# Exploring a nanobody interface with Ubiquitin-related modifier 1

The target is Ubiquitin-related modifier 1: MTAESADAGEKINLVVEFSGGLEMLFSDQRRHKISIPAVNKEGKPATIASLIGYLCENTMKDSRKELFILDGHLRPGILALINDADWELEGEEAYEVQSGDNILFVSTLHGG

The starting nanobody, numbered sequentially along its chain, is: EVQLVESGGGVVQPGGSLRLSCAASGFTYNLIAMVWYRQAAGIERELIASITSGGGIFYADSVKGRFTISRDNSENTMYLQMNSLRAEDTGLYYCVKIDRDPELGGRVVEVWGQGTLVTVSS

Modelled complex:
């Protein structure tokens, strides 16, 4: 990986929202404006999978990661929407995120 | 502001059917999704079915093939047809409407109903 390939200056600016109680893992904050590297550790464009890893490492304040990610994937039963469309229509974890994207996760958990 | 009213719960024998309704009233904004949750005593709430504004449908494995979610033409009422009911389907069923509210800067707003009780017992 070269310095240009790992260009820390190139970022994807996203809005990530949580609902259905999932926000309890993220400081009870339902809406997050975040910037993630545009290129993942493998030198490929960042995806929803990259975002999920980023959220677990940098945004999540709760140690119970298994309530969000399981076996390296979004926990089954969490509804994921990319710009208000079901992620199944966009390629799920392989969707390449774009600046200005709005990603909504709705949990099976309810904390009120 | 939106209000949700669930109905259609009741007591039914195993193998029976019920049809739940979730009527939304009041002014609605940009619908994202409508969702059914259920909660049995002592268990966390479970998302069992959802339908998005674009028509995408999700079912939990525990109800797939037995339950059917749908919306009416006005998109003001969501239904959950529950067939082949089992004792483990007993619980309080909630509908949830997830909207994007332009007056709140496009923020996600979720509205919960009060719940309708389903009891499956012989």
């Amino acid at each position: 990986m070269t310095a240009e390939s790992a260009d820390a200056g190139e970022k994807i600016n996203l809005v990530v929202e949580f609902s259905g109680g999932l926000e309890m893992l993220f400081s009870d904050q339902r809406r997050h404006k975040i910037s993630i590297p545009a290129v993942n550790k493998e030198g490929k464009p960042a995806t929803i999978a990259s975002l999920i890893g980023y959220l677990c490492e940098n945004t999540m304040k709760d140690s119970r990661k298994e309530l969000f990610i399981l076996d390296g994937h979004l926990r089954p039963g969490i509804l994921a929407l990319i710009n208000d469309a079901d992620w199944e229509l966009e390629g799920e974890e392989a969707y390449e995120v774009q600046s200005g994207d709005n990603i909504l996760f709705v949990s099976t958990l309810h904390g009120g | 502001e939106v209000q949700l009213v669930e109905s259609g719960g009741g007591v039914v024998q195993p193998g029976g059917s019920l049809r739940l309704s979730c009527a939304a009233s009041g002014f609605t904004y940009n619908l994202i999704a409508m969702v059914w949750y259920r909660q049995a005593a002592g268990i966390e709430r479970e998302l069992i079915a959802s339908i998005t504004s674009g028509g995408g449908i999700f079912y939990a494995d525990s109800v797939k093939g037995r339950f059917t979610i749908s919306r009416d033409n006005s998109e003001n009422t969501m239904y959950l047809q529950m067939n082949s009911l089992r004792a483990e389907d007993t619980g309080l069923y909630y509908c949830v409407k997830i909207d994007r509210d332009p007056e709140l800067g496009g923020r996600v707003v979720e509205v919960w109903g009060q719940g309708t009780l389903v009891t499956v017992s012989s």

All structures and mutation effects described here come from computation, and none has been measured in the lab.

## The three binding loops

The first mutant carries Ile57Leu in the nanobody's CDR2 loop, and the modelled interface is essentially unchanged. Isoleucine has no lasting contact with the target, and leucine only grazes the target's Asp86 and Glu88. Ile57 stays.

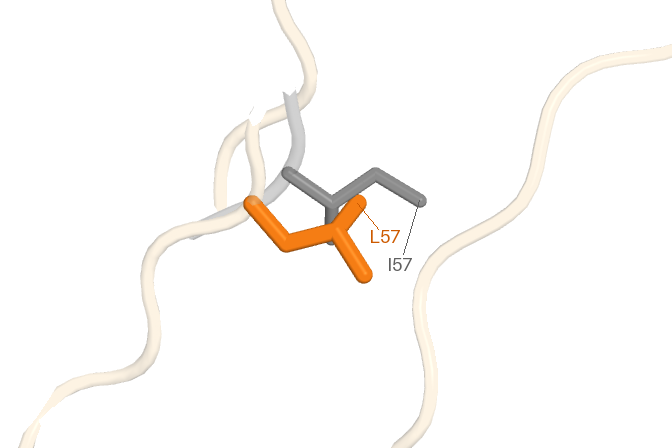
Ile57Leu, with the old side chain gray and the new one orange; target residues, blue in these close-ups, are too distant to appear here. Only one of the repeated predictions is pictured each time, with dashes for its possible hydrogen bonds; the text counts only contacts that most of the models share.

Arg100His, in CDR3, is expected to reduce affinity. Arginine forms salt bridges with the target's Glu17 and Asp84, rests against the latter and hydrogen-bonds to its Asn102. With histidine, the nanobody cannot be placed reliably, probably because a shorter, mostly neutral side chain cannot serve both acids. Arg100 is retained.

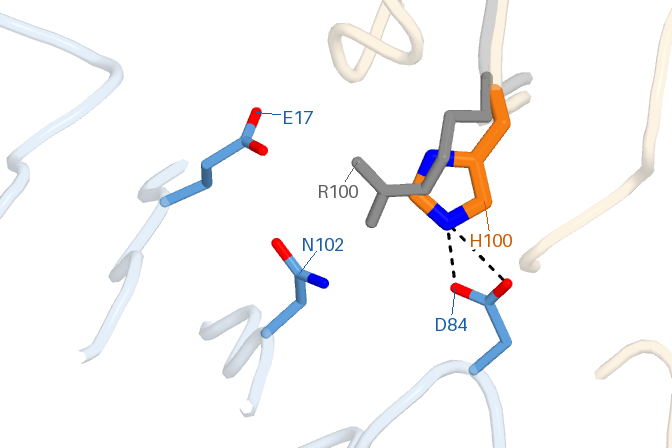
Arg100His beside the target's Glu17, Asp84 and Asn102.

Combining Asn30Arg and Val35Tyr in CDR1 makes the modelled interface deteriorate sharply. Neither original residue consistently touches the target, and the mutant's binding position is uncertain, so the contacts cannot explain the loss or assign it to either mutation. Both are dropped.

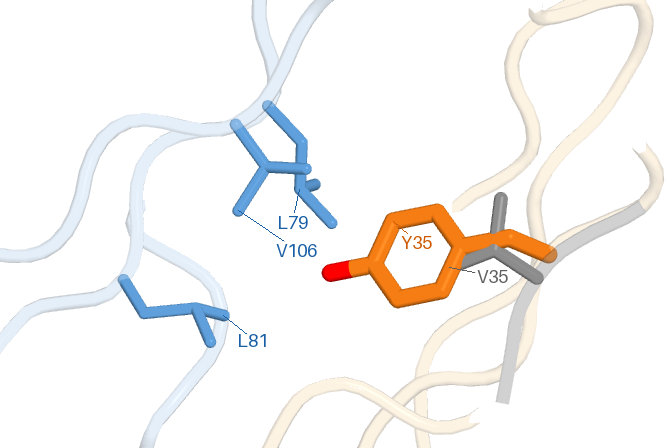
Val35Tyr with the target's Leu79, Leu81 and Val106.

With Gly56Ser and Phe58Lys together in CDR2, the modelled interface improves. Serine settles against the target's Asp86, which glycine only brushed. Lysine trades phenylalanine's contact with target Gly77 for a salt bridge to that same Asp86 and a contact with neighbouring Glu88. A positive charge plausibly suits this acidic patch, although neither mutation is tested alone. This mutant becomes the best design so far.

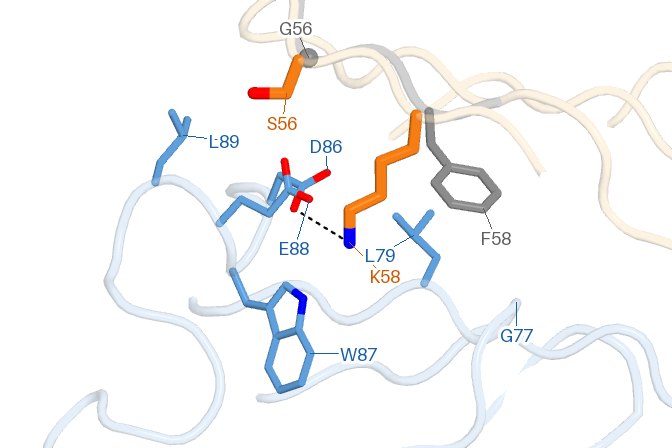
Gly56Ser and Phe58Lys among target residues including Gly77, Asp86 and Glu88.

## Across the target's sheet

Val35Tyr, now added by itself to the best design so far, is expected to hurt. Tyrosine reaches the target's Leu79 and Thr108, where valine made no regular contact, but the backbone of nanobody Gly105 loses a hydrogen bond to target Arg31. The large ring may disturb how the loops sit, and valine is kept.

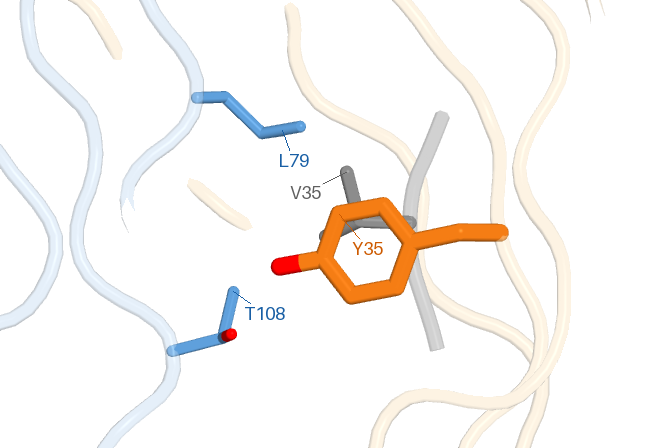
Val35Tyr next to the target's Leu79 and Thr108.

Val108Ala, in CDR3, is expected to enhance affinity. Alanine keeps the backbone hydrogen bond to target Glu17 and the contact with target Leu104, but no longer presses against Glu17. Nanobody Arg100 regains a hydrogen bond to target Asn102 while losing its close fit against Asp84, and nanobody Glu110 comes near the target's similarly charged Glu23. A smaller side chain may let the loop settle more comfortably. Ala108 is carried forward.

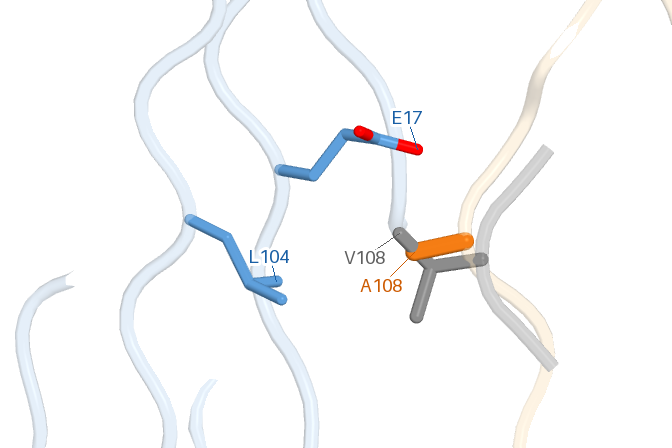
Val108Ala with the target's Glu17 and Leu104.

The modelled interface deteriorates with Ser50Thr in CDR2. Serine only skims the target's Leu79, whereas threonine lies firmly against it. The added contact does not explain the loss, though there may be too little room for a branched side chain. Ser50 stays.

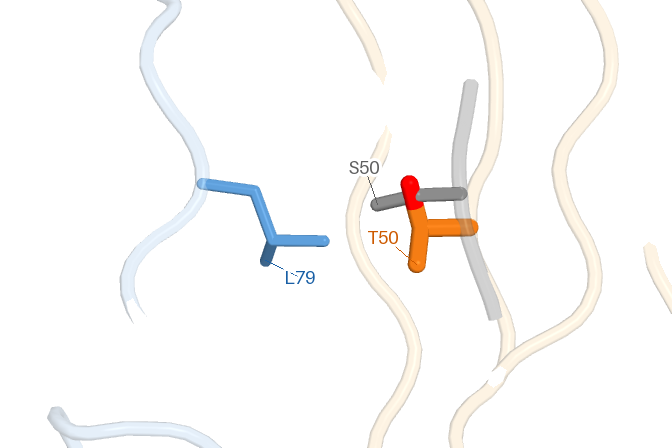
Ser50Thr beside the target's Leu79.

Next comes Ala33Leu in CDR1, and the modelled interface improves. Alanine has no consistent partner, while leucine lightly touches the target's Leu79, Leu81 and Leu104. Nanobody Leu47 now also meets Leu79, and Arg100 again rests against target Asp84. In exchange, nanobody Ala108 loses its contact with target Leu104, and Glu110 its hydrogen bond to target Ser19. A longer hydrophobic side chain seems to suit this cluster of leucines, and Leu33 joins the best design so far.

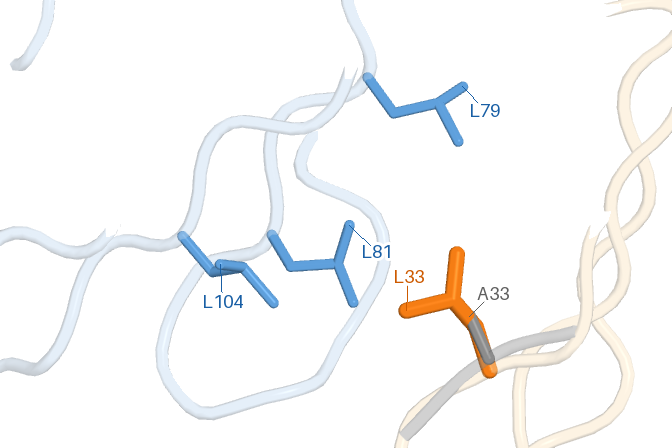
Ala33Leu facing the target's Leu79, Leu81 and Leu104.

One position earlier, Ile32Arg is expected to reduce affinity greatly. Isoleucine sits against the target's Asp84 and Leu104. Arginine keeps those contacts and adds salt bridges to target Glu17 and Asp84, plus a hydrogen bond to Asn102. However, these are already the partners of nanobody Arg100, which loses its Glu17 bridge, its Asn102 bond and its fit against Asp84. The two arginines appear to compete for one site, so new salt bridges need not be a net gain. Ile32 remains.

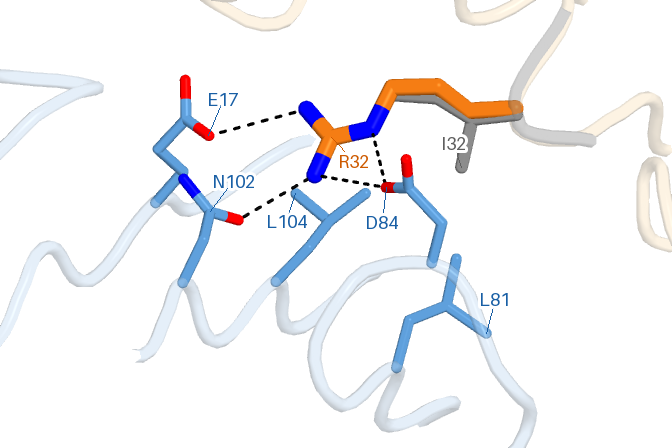
Ile32Arg with the target's Glu17, Leu81, Asp84, Asn102 and Leu104.

## Around the charged residues of CDR3

Pairing Ser50Trp in CDR2 with Arg107Glu in CDR3 is expected to hurt. Tryptophan extends serine's faint contact into firm ones with the target's Leu79 and Asp86. Glutamate stays against target Arg31 while removing the clash between two positive charges, and the backbone of nanobody Gly106 gains a hydrogen bond to that residue. These contacts look favourable and leave the loss unexplained, although crowding at position 50 would fit the threonine result. Neither mutation is kept.

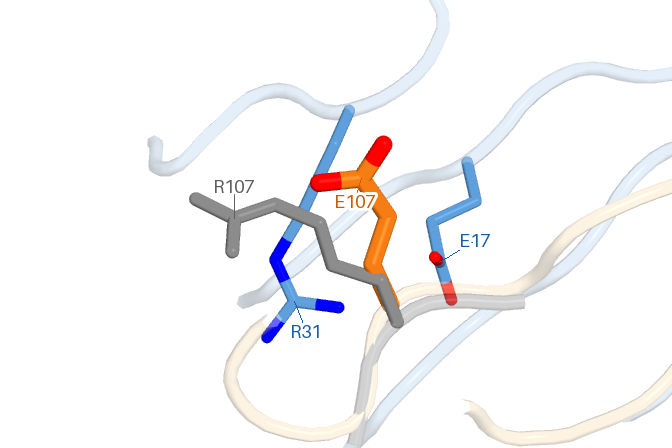
Arg107Glu near the target's Glu17 and Arg31.

With Arg100Lys, the modelled interface deteriorates severely. Lysine preserves the salt bridge to target Asp84 but loses arginine's links to Glu17 and Asn102. Elsewhere, nanobody Ile98 replaces Ile32 against target Leu104, and the nanobody's Gly105 backbone bonds to target Arg31. Taken with the histidine mutant, this suggests that the site needs arginine's broad guanidinium group, which can engage several partners at once. Arginine stays.

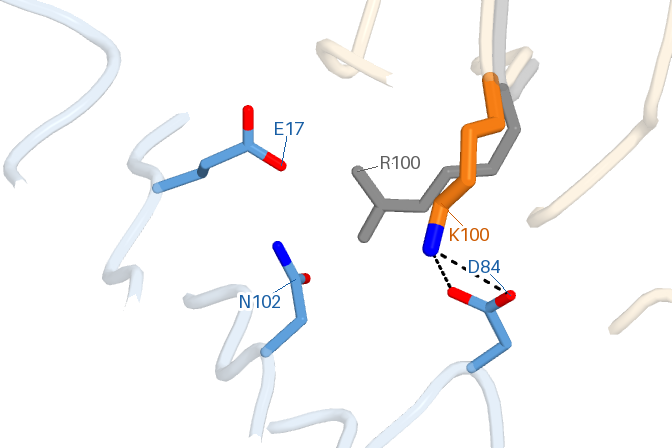
Arg100Lys with the target's Glu17, Asp84 and Asn102.

The charge reversal Glu110Arg is expected to cause a large drop in affinity. Glutamate lies along the target's Arg30, forms a salt bridge with it and hydrogen-bonds to the backbone of target Gly20. Arginine holds on to nothing, and the nanobody shifts on the target. Pairing with Arg30 apparently matters more than any repulsion from the target's nearby Glu23, and Glu110 is retained.

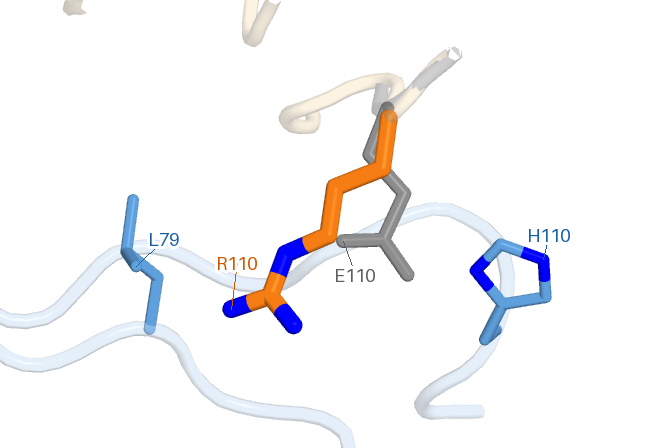
Glu110Arg, with the old binder laid onto the new pose and the target's Leu79 and His110 drawn.

## CDR2 and the Arg31 edge of the target

Thr52Ser, in CDR2, leaves the modelled interface about as good as before. Threonine's glancing contact with target Leu81 disappears. Nanobody Gly106 gains a backbone hydrogen bond to target Arg31, while Arg100 sits less closely against target Asp84. These small changes may cancel out, and the best design so far is unchanged.

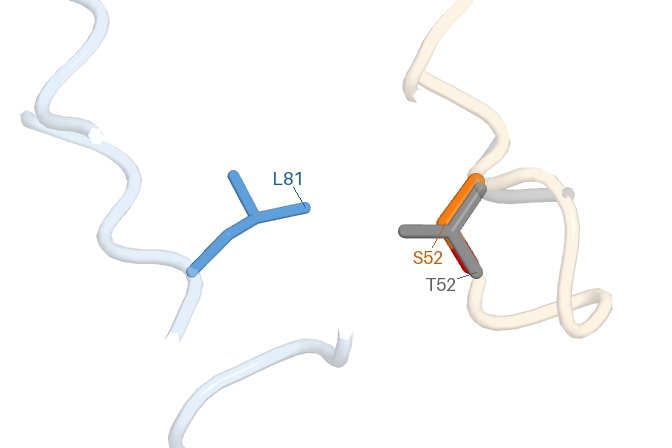
Thr52Ser beside the target's Leu81.

Ser56Thr and Arg107Gln together are expected to make little difference to affinity. Serine by now only brushes the target's Asp86 and Leu89, whereas threonine rests against its Asp86 and Glu88. Glutamine keeps the contact with target Arg31 without the charge repulsion, and nanobody Leu33 fits more closely against target Leu79. The tidier contacts bring no clear benefit, and neither mutation is adopted.

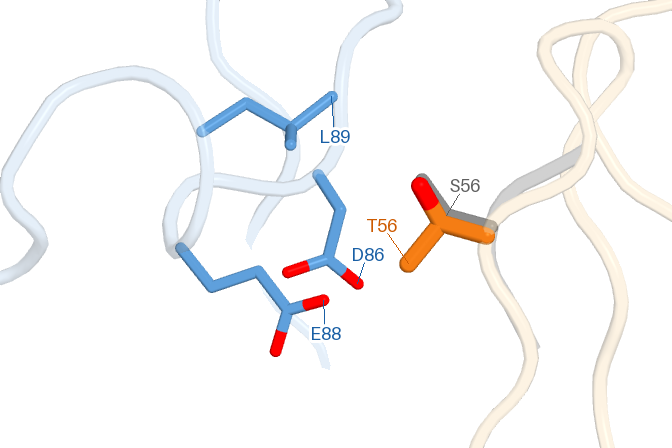
Ser56Thr with the target's Asp86, Glu88 and Leu89.

## CDR1 and CDR3 over the strands

Leu33Asp makes the modelled interface deteriorate drastically. Leucine lies lightly over the target's Leu79, Leu81 and Leu104, but with aspartate no trustworthy binding arrangement emerges. The likely cost is burying a charge against a greasy surface that offers it no partner. Leu33 is kept.

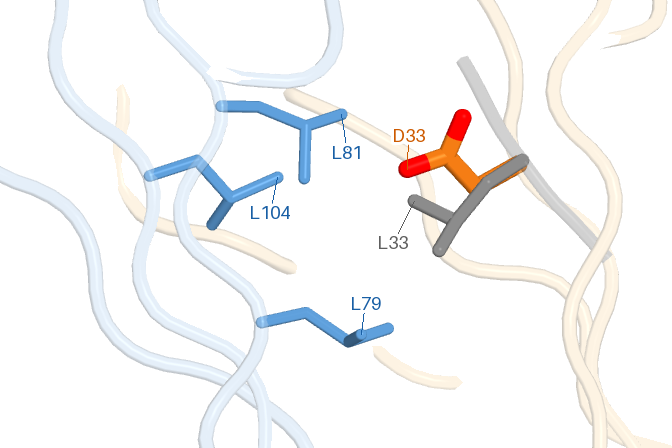
Leu33Asp, laid onto the earlier design's pose, with the target's Leu79, Leu81 and Leu104.

Ala108Ile is expected to reduce affinity. Isoleucine presses against target Glu17 and loses alanine's backbone hydrogen bond to it. Nanobody Glu110 recovers its bond to target Ser19, but Ile32 loses contact with target Leu104. Since both valine and isoleucine fare worse than alanine, branched bulk seems unwelcome here. Ala108 stays.

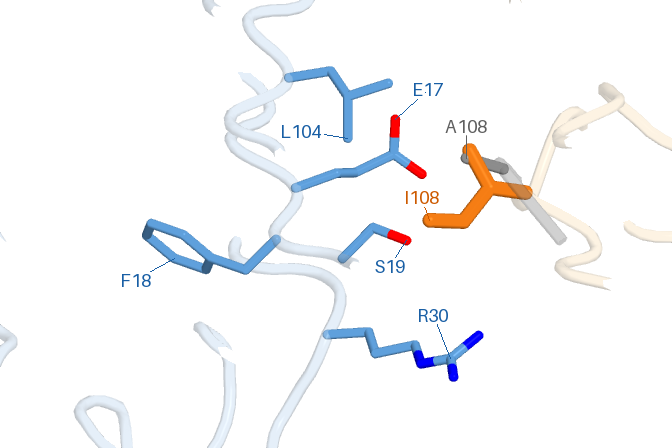
Ala108Ile among target residues including Glu17, Ser19 and Leu104.

With Asn30Ser and Arg107Glu, the modelled interface holds level. Neither asparagine nor serine at position 30 has a regular target partner. Glutamate again removes the repulsion with target Arg31, to which nanobody Gly106 gains a backbone hydrogen bond, while Arg100 loosens against target Asp84. The pair is not carried forward, but its neutral result points to tryptophan as the likelier problem in the earlier mutant containing Arg107Glu.

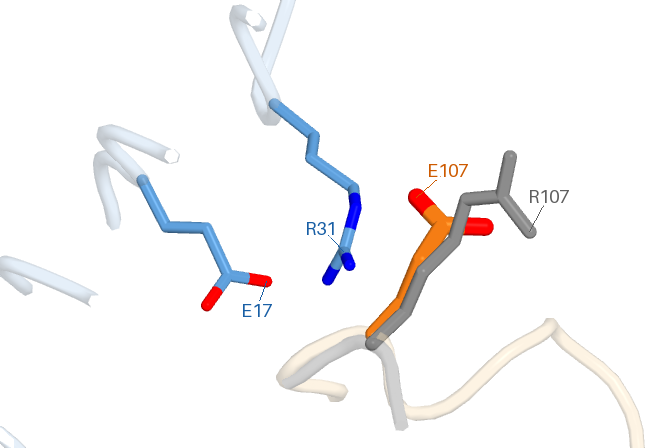
Arg107Glu alongside the target's Glu17 and Arg31.

## What this target wants from a binder

The best design overall carries Ala33Leu, Gly56Ser, Phe58Lys and Val108Ala. Its interface is confidently modelled and greatly improved over the start.

Its sequence is: EVQLVESGGGVVQPGGSLRLSCAASGFTYNLILMVWYRQAAGIERELIASITSGGSIKYADSVKGRFTISRDNSENTMYLQMNSLRAEDTGLYYCVKIDRDPELGGRAVEVWGQGTLVTVSS

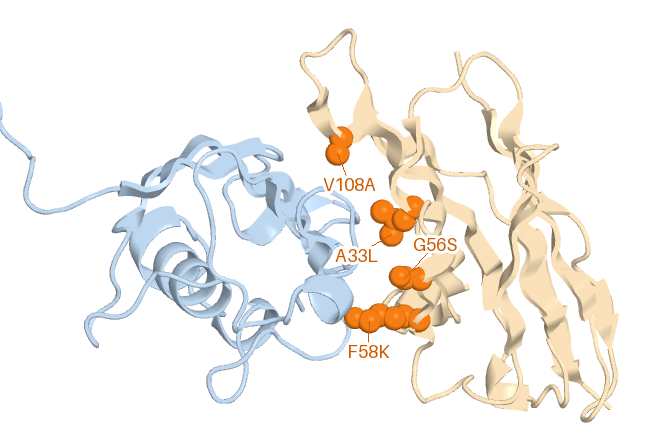
The final complex, with the target pale blue, the nanobody pale orange and the side chains that differ from the start as orange spheres.

The predictions favour two charged anchors in CDR3: arginine at 100 for the target's Glu17, Asp84 and Asn102, and glutamate at 110 for its Arg30 and Gly20. In CDR2 they favour lysine at 58, introduced together with serine at 56. In the final model, that lysine bridges to both Asp86 and Glu88 of the target.

Over the target's sheet, the models prefer hydrophobic side chains, with leucine at 33 above the leucine cluster and isoleucine at 32 against Leu104. The nanobody's Leu47, Ile98, Tyr37 and Arg45 meet the target's Leu79, Val106, Thr108 and His110 respectively, although no mutant tests them. Small residues do best at 35, 50 and 108, while the mutations tried at 52 and 57 change little, and 107 appears tolerant.

The predictions argue against replacing Arg100, even with lysine, or giving it a rival arginine at 32. They also disfavour a positive charge at 110, an acid at 33, and extra bulk at 35, 50 or 108, even when that bulk adds contacts.